Mutational analysis of an antibody Fv designed against a Spirosoma protein

The target is an NAD(P)-binding domain-containing protein from Spirosoma, and the sequence used may represent a single domain of it.

Target sequence: MNKKILLIGRNPNVLASLADALTHEGLVVKTTNLVERASQDFDAAEFDLIAFGRGVDEQTNSLLKADFIAQKSSILFVDGLALITTLLVKQIQLVLADRPFAEKVIAEFSCQQHERLTIHITVLTDCQLLIDLYELDAVHHTRQETLVSTFVVAGNHSFSVDLQVDGTSTINFLVAEVANLALAVLPLQ

Starting Fv: VH: EVQLVQSGAELKKPGESLKISCKASGYNFENDYIVWVRQMPGEGLEWMGSIYPGSGYPRYSLSFEGRVTFSVDKSTTTAYLQWSSLKVSDSAIYYCARADLEDELFFELDPWGQGTLVTVSS VL: DIVMTQSPSSLSASVGDRVTITCRASQSIIYGVNWYQQKPGKAPKVLIYATVRLQSGIPSRFSGSGSGSHFTLTISSLQPEDFATYYCQEDGDPSRITFGQGTKVEIK

This is the structural model for those sequences.
């Protein structure tokens, strides 16, 4: 049976775009922008995971979670949806994976920008490490560039990359991924 | 062009009621929060609360809950801030601002209304 | 609730000076801060959002930086039109907006 997802958010166009992307990944998706009514209109027992958009304020988020937990105590949540559809898919897949509660694989993740971007990361297991740059423009287009793709042994690692970032009009994140085990997001300065 | 145009300055006496307006244009009024901010004379910016026009559901800061009422009229794309009984300490400039949800990541306040000066004196 | 503390509360500077204003959050902030400029008798306007992003139409002498709980606004070469009060704001959600107390930048 395909996993069933409820998306709760304020912007119906964003919800439709996310639902389309999740459906292409094999998920069964329902959406609502009637946020305050969501726990009355939907039963958490029908879903494996409920995702909340960032436009759902903290107080409303907390009230809805309490209601949904009362409906299904094992319900899973993802918060802080972004327009970055590929990150949302990865977050949902990670939360739905059988072993999302394993010990942290990524212990430290930071960067420093001088002339070059220096990335510091600590991994707790030998792994294939992927570090991508995500750029989000003002009209919701995302661009993705792989900065690091390498096998690393457990321990501390440092990577220096040449990066020209236009900081006047774009939102930039680094995303470190160890396939099916960990995902870490770091906003760039 | 996205604009918020506020009603004009008010001179009131303590105990009187007041309703001031914030007329929005140039965007889908139902989809972005309207935020109310108070600025006391010579002081900084103070968040009073917010309203989501799509639902009409207000959220108040602790300091203002029970002291003011937010409302919207979707048909005129206008937000309202209302007092049932003004106090001298309500004398301030009141701003409305839009918290833009279109990129869903960031809620910077843009634009702001021009402000409504409210003076409450005996 | 998050408390945003700006430093300094006021400063005096000359045209051409580099000015740095800091904003400290009482808790770590995931989505960063916004910066606003307010001139006397005018509404605030956004300068910087998402910690580092320059709003359209804002001069490149303004820049933002920071992460976690420590954030800065820098004006690389102060101009006459930059004498104003500057506010940071935690970019959280509409039910919990917090402003810093403001930093007034005055002519020396």

The site combines polar loops bearing Arg10, Arg54, Asp57 and Glu58 with a more hydrophobic region around Leu83, Leu136 and Ile171. Binder residues are labelled HC (heavy chain) or LC (light chain) and numbered sequentially along each chain; unlabelled residues belong to the target. All structures and effects come from computation, and none has been measured experimentally. Each variant is made from, and compared with, the baseline, the best design up to that point.

Mutant LC Y31L shows diminished predicted binding. In the starting design, LC Tyr31 of CDR-L1 rests against Arg54. The variant cannot be placed reliably on the target, but an aromatic ring plausibly suits the flat guanidinium group of arginine better than leucine does.

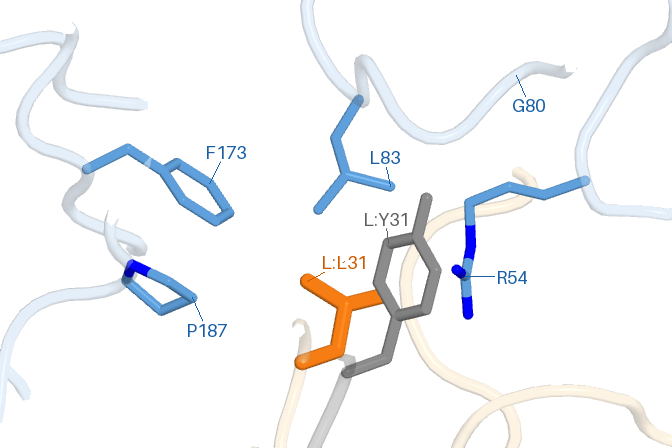
LC Y31L near Arg54 and Leu83, with the old side chain in gray, the new one in orange and target residues in blue. Each close-up shows one of several predicted models, with close polar atoms joined by dashes; the text follows the consensus of the predictions, so the two can differ.

HC L101Y is a predicted loss for binding. HC Leu101 of CDR-H3 lies against Arg10, and with tyrosine the binding mode becomes uncertain. The larger ring may not fit this space.

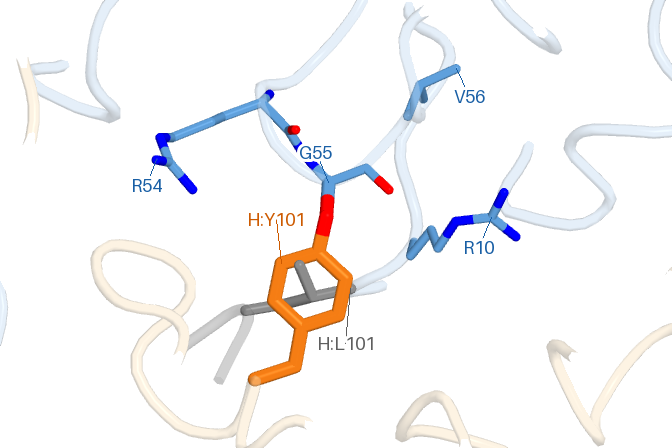
HC L101Y with Arg10, Arg54 and Gly55.

With HC Y52E, R59Y and L105Q, modelled association is disfavored relative to the baseline. In CDR-H2, HC Tyr52 contacts Arg10, while HC Arg59 forms a salt bridge with Asp57 and hydrogen bonds to Gln59 and Thr60. HC Leu105 touches Ala82 and Leu136. No dependable complex emerges; losing the charge pair and hydrophobic packing could both matter.

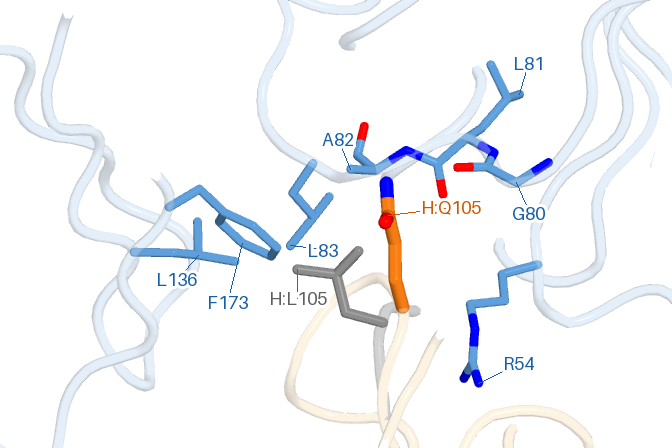
HC L105Q, overlaid on the earlier design's pose, with Arg54, Ala82 and Leu136.

The HC E104F variant is expected to bind less tightly than the baseline. HC Glu104 of CDR-H3 lies against Leu83, which might seem to invite a hydrophobic residue, yet phenylalanine leaves the docking unresolved.

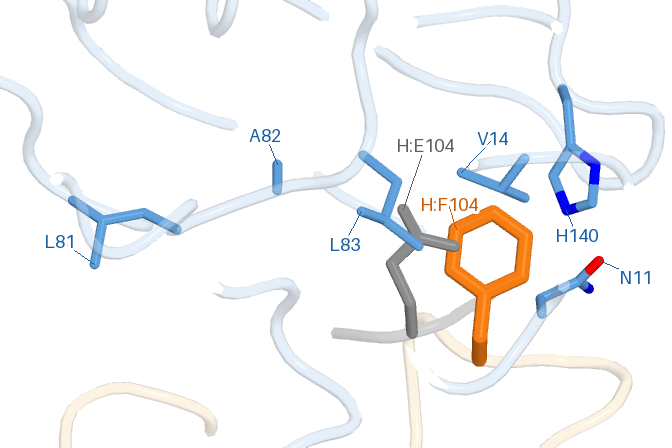
HC E104F with Asn11, Val14 and Leu83.

Mutant HC E104I also has diminished predicted binding. A smaller aliphatic neighbor for Leu83 again gives no reliable placement, suggesting that the polar character of glutamate matters.

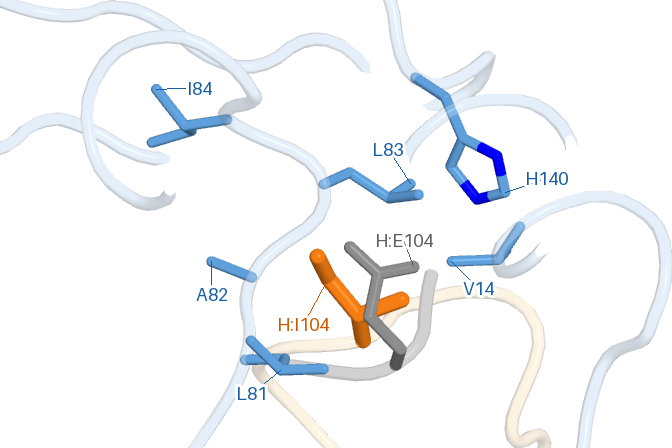
HC E104I, overlaid on the earlier design's pose, with Val14, Ala82 and Leu83.

LC I97L is a predicted gain for binding. Neither side chain at this CDR-L3 position makes lasting contact with the target, so the contacts do not explain the result. The mutation enters the baseline.

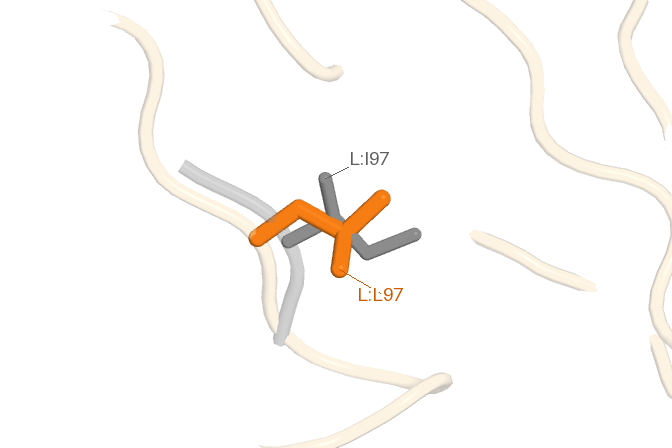
LC I97L, with no target residue close enough to be drawn.

For the binder carrying HC S55P, HC F106L and LC Y31D, modelled association is strongly disfavored. In the baseline, HC Ser55 touches Glu36, HC Phe106 meets Ile171, and LC Tyr31 lies against Arg54 and Leu81. The variant has no well-defined binding mode. Removing both rings may be costly, although proline could also distort CDR-H2.

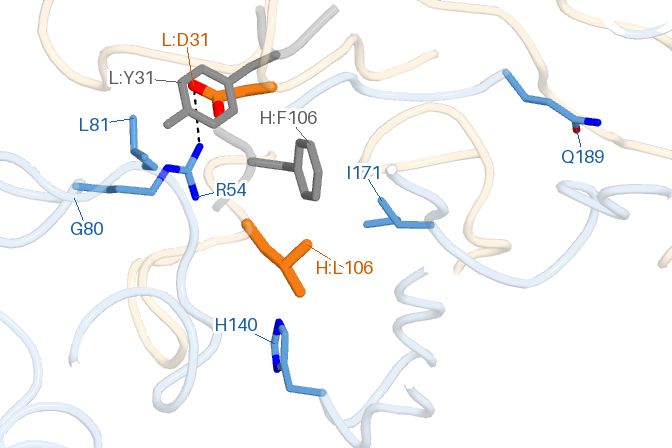
LC Y31D and HC F106L with Arg54, Leu81 and Ile171.

The HC Y52F, LC R53L variant should, by prediction, bind more tightly than the baseline. HC Phe52 still meets Arg10 without the hydroxyl. In CDR-L2, LC Arg53 touches Ile171, whereas leucine also reaches Ala138, Ser169 and Thr170, suggesting that this uncharged patch suits a nonpolar side chain. HC Glu104 also gains a hydrogen bond to the Gly55 backbone, and HC Phe106 reaches Leu136. Both mutations are carried forward.

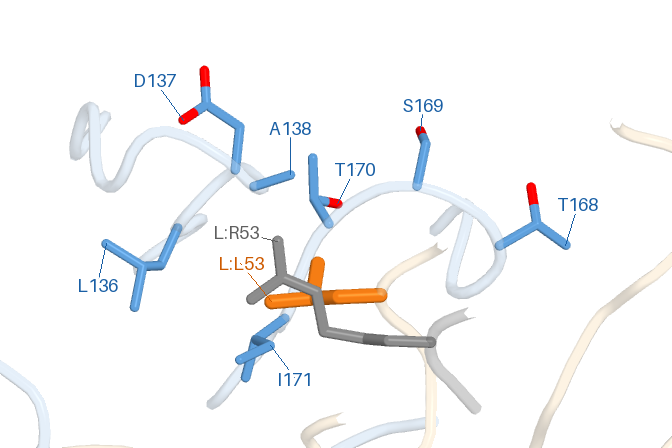
LC R53L with Ala138, Ser169, Thr170 and Ile171.

The combination of HC E104Q, LC V52N and LC G92D diminishes predicted binding. HC Glu104 now hydrogen bonds to the backbone of Arg10, Asn11 and Gly55; glutamine loses these bonds and merely touches Asn11 and Leu83. A carboxylate is probably the better acceptor for these loops. LC Asn52 also gives up the valine's contacts with Gly167 and Ile171, while LC Asp92 retains the main-chain bond to Arg54.

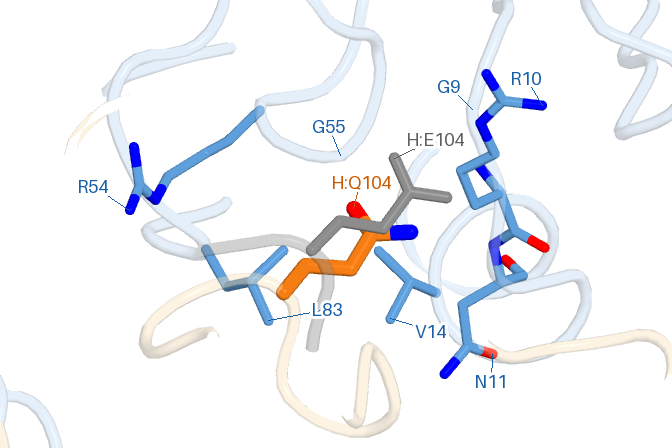
HC E104Q with Arg10, Asn11, Gly55 and Leu83.

HC E104Y with LC Y31I is a large predicted loss. HC Tyr104 contacts Val14 and bonds to the Gly53 backbone, but the glutamate's hydrogen bonds disappear. LC Ile31 stays against Arg54 and exchanges Leu81 for Leu83. Both changes agree with the earlier losses at these positions, though their shares cannot be separated.

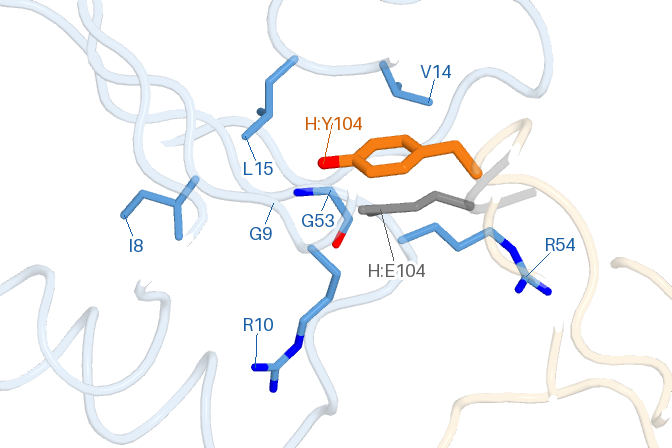
HC E104Y with Arg10, Val14 and Gly53.

With LC T51S and S95A, modelled association is favored over the baseline. LC position 51 has no persistent target contact before or after, and LC Ala95 touches Asp57 as serine does. The neighboring LC Val52 gains a main-chain hydrogen bond with Ser169, so a small adjustment of CDR-L2 may contribute. Both mutations are retained.

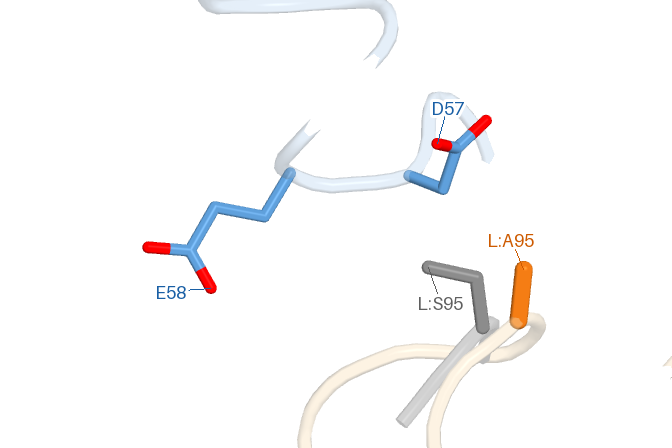
LC S95A with Asp57 and Glu58.

The HC L105R, LC L54Y, LC P94V variant is expected to bind about as well as the baseline. HC Arg105 keeps the main-chain bond to Arg54 and the packing against Leu83, and adds a bond to the Leu83 backbone. LC Tyr54 packs against and bonds to Ser169, which leucine only grazes. LC Val94 largely loses the proline's contact with Gly55, and HC Asp103 no longer packs against His140. Gains and losses may cancel, and the baseline is unchanged.

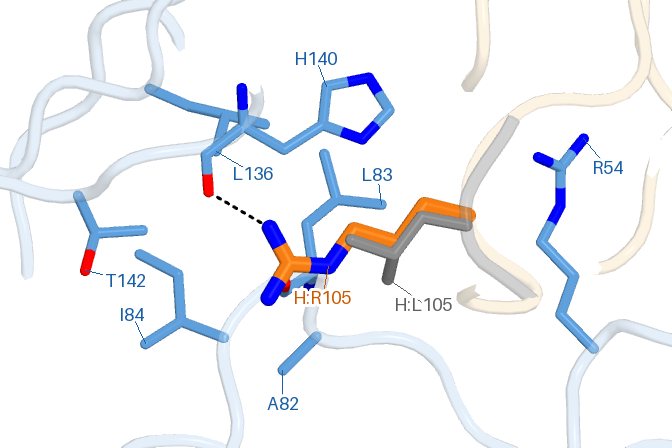
HC L105R with Arg54, Leu83 and Leu136.

Mutant HC E102D, F107L shows preserved predicted binding. HC Asp102 keeps the main-chain bond to Asn11, which needs no particular side chain, and HC Leu107 replaces phenylalanine against Arg54. The pair is tolerated but not adopted.

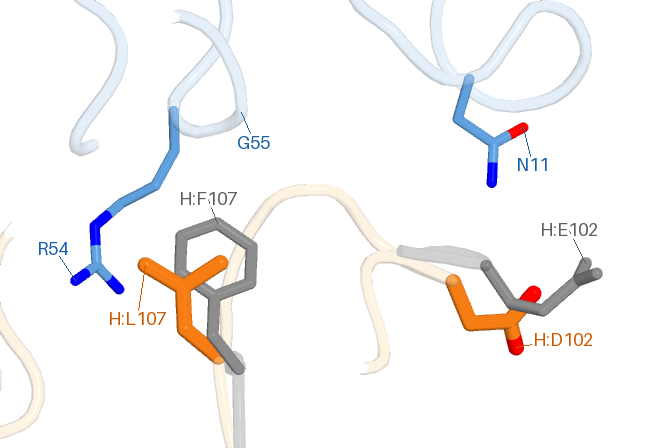
HC E102D and F107L with Asn11, Arg54 and Gly55.

LC Y31S with L53V is a predicted loss. LC Ser31 hardly reaches Arg54. LC Leu53 spans Asp137, Ala138 and Ser169 through Ile171, whereas valine only brushes Thr170, and LC Val52 loses its hold on Ser169 and Ile171. Both replacements appear too short to fill the interface.

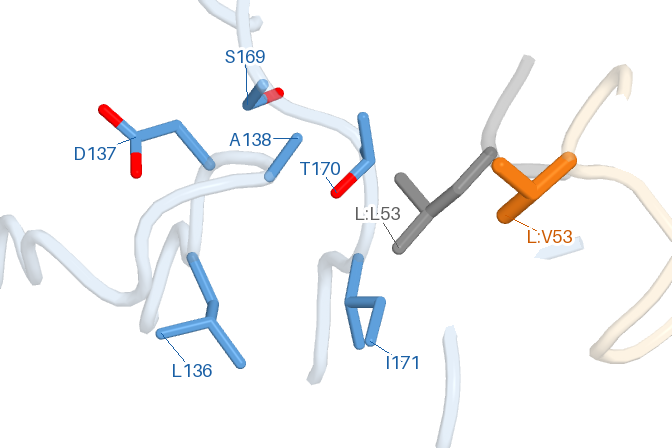
LC L53V with Ala138, Ser169, Thr170 and Ile171.

For the binder carrying HC A99I, HC E102D and LC I30K, modelled association is favored. HC position 99 has no stable target contact in either form, HC Asp102 loses the bond to Asn11, and LC Lys30 makes a new but marginal contact with Leu81. These contacts explain little. Elsewhere, LC Tyr49 gains a hydrogen bond to His140 and the LC Leu54 backbone gains one to Ser169, suggesting an indirect effect. All three mutations join the baseline.

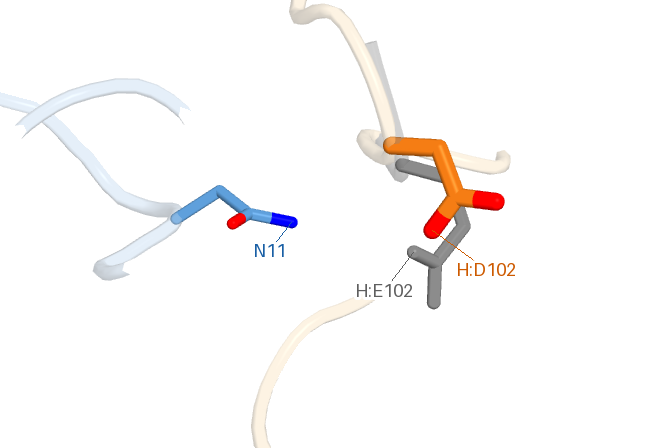
HC E102D beside Asn11.

The HC L105H, HC F106I, LC Y31V variant is expected to bind less tightly. HC His105 maintains the leucine's contacts and adds a bond to the Leu83 backbone. However, HC Phe106 lies among Leu83, Leu136, His140 and Ile171, and isoleucine abandons them, only skimming Arg54. LC Val31 loses Leu81 and most of its contact with Arg54, and the bonds from LC Tyr49 to His140 and LC Leu54 to Ser169 disappear. Loss of aromatic packing is the likely cause.

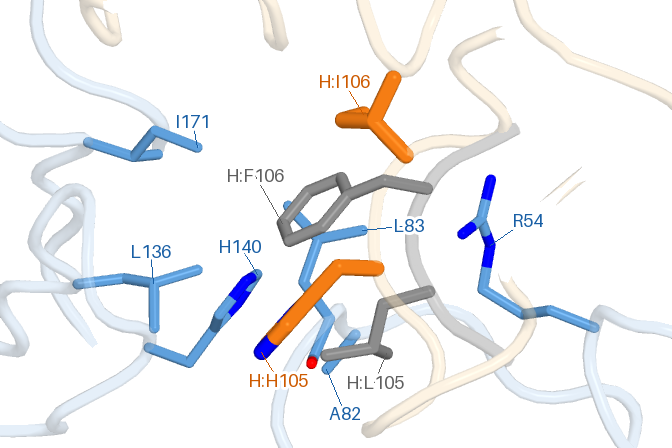
HC L105H and F106I with Leu83, Leu136, His140 and Ile171.

Mutant HC N31S, F106G has diminished predicted binding. HC Asn31 only grazes Arg10 and Pro12, so serine probably forfeits little by losing them. HC Gly106 vacates the hydrophobic region, and the same LC bonds to His140 and Ser169 are lost. HC Leu105 reaches Leu136, evidently without compensating.

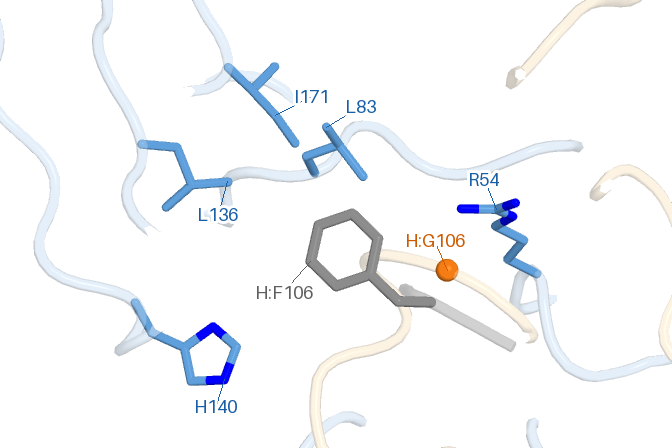
HC F106G with Leu83, Leu136, His140 and Ile171.

The best design carries HC Y52F, A99I and E102D with LC I30K, T51S, R53L, S95A and I97L. Its interface is modelled with confidence, and its predicted binding is far better than that of the starting Fv.

Final Fv: VH: EVQLVQSGAELKKPGESLKISCKASGYNFENDYIVWVRQMPGEGLEWMGSIFPGSGYPRYSLSFEGRVTFSVDKSTTTAYLQWSSLKVSDSAIYYCARIDLDDELFFELDPWGQGTLVTVSS VL: DIVMTQSPSSLSASVGDRVTITCRASQSIKYGVNWYQQKPGKAPKVLIYASVLLQSGIPSRFSGSGSGSHFTLTISSLQPEDFATYYCQEDGDPARLTFGQGTKVEIK

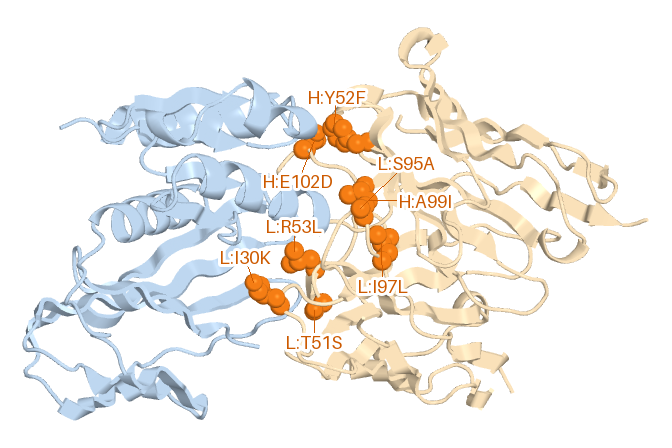
The final complex, with the target in pale blue, the binder in pale orange and side chains that differ from the start as orange spheres.

Overall, the predictions favor polar partners for the target's loops and substantial nonpolar side chains for its hydrophobic region. The polar side uses HC Glu104 against the backbone of Arg10, Asn11 and Gly55, with salt bridges from HC Arg59 to Asp57, LC Arg96 to Glu58 and LC Asp91 to Arg54; the last two are untested by mutation. Arg10 is met by HC Tyr33, Phe52 and Leu101, and Arg54 by LC Tyr31 and HC Phe107. The nonpolar side favors an aromatic ring at HC 106, leucine at LC 53 and valine at LC 52, all bordering Ile171. Although much of this evidence comes from combined mutations, the predictions argue against replacing HC Glu104, removing the rings at LC 31 or HC 106, shortening LC 53, or introducing tyrosine at HC 101.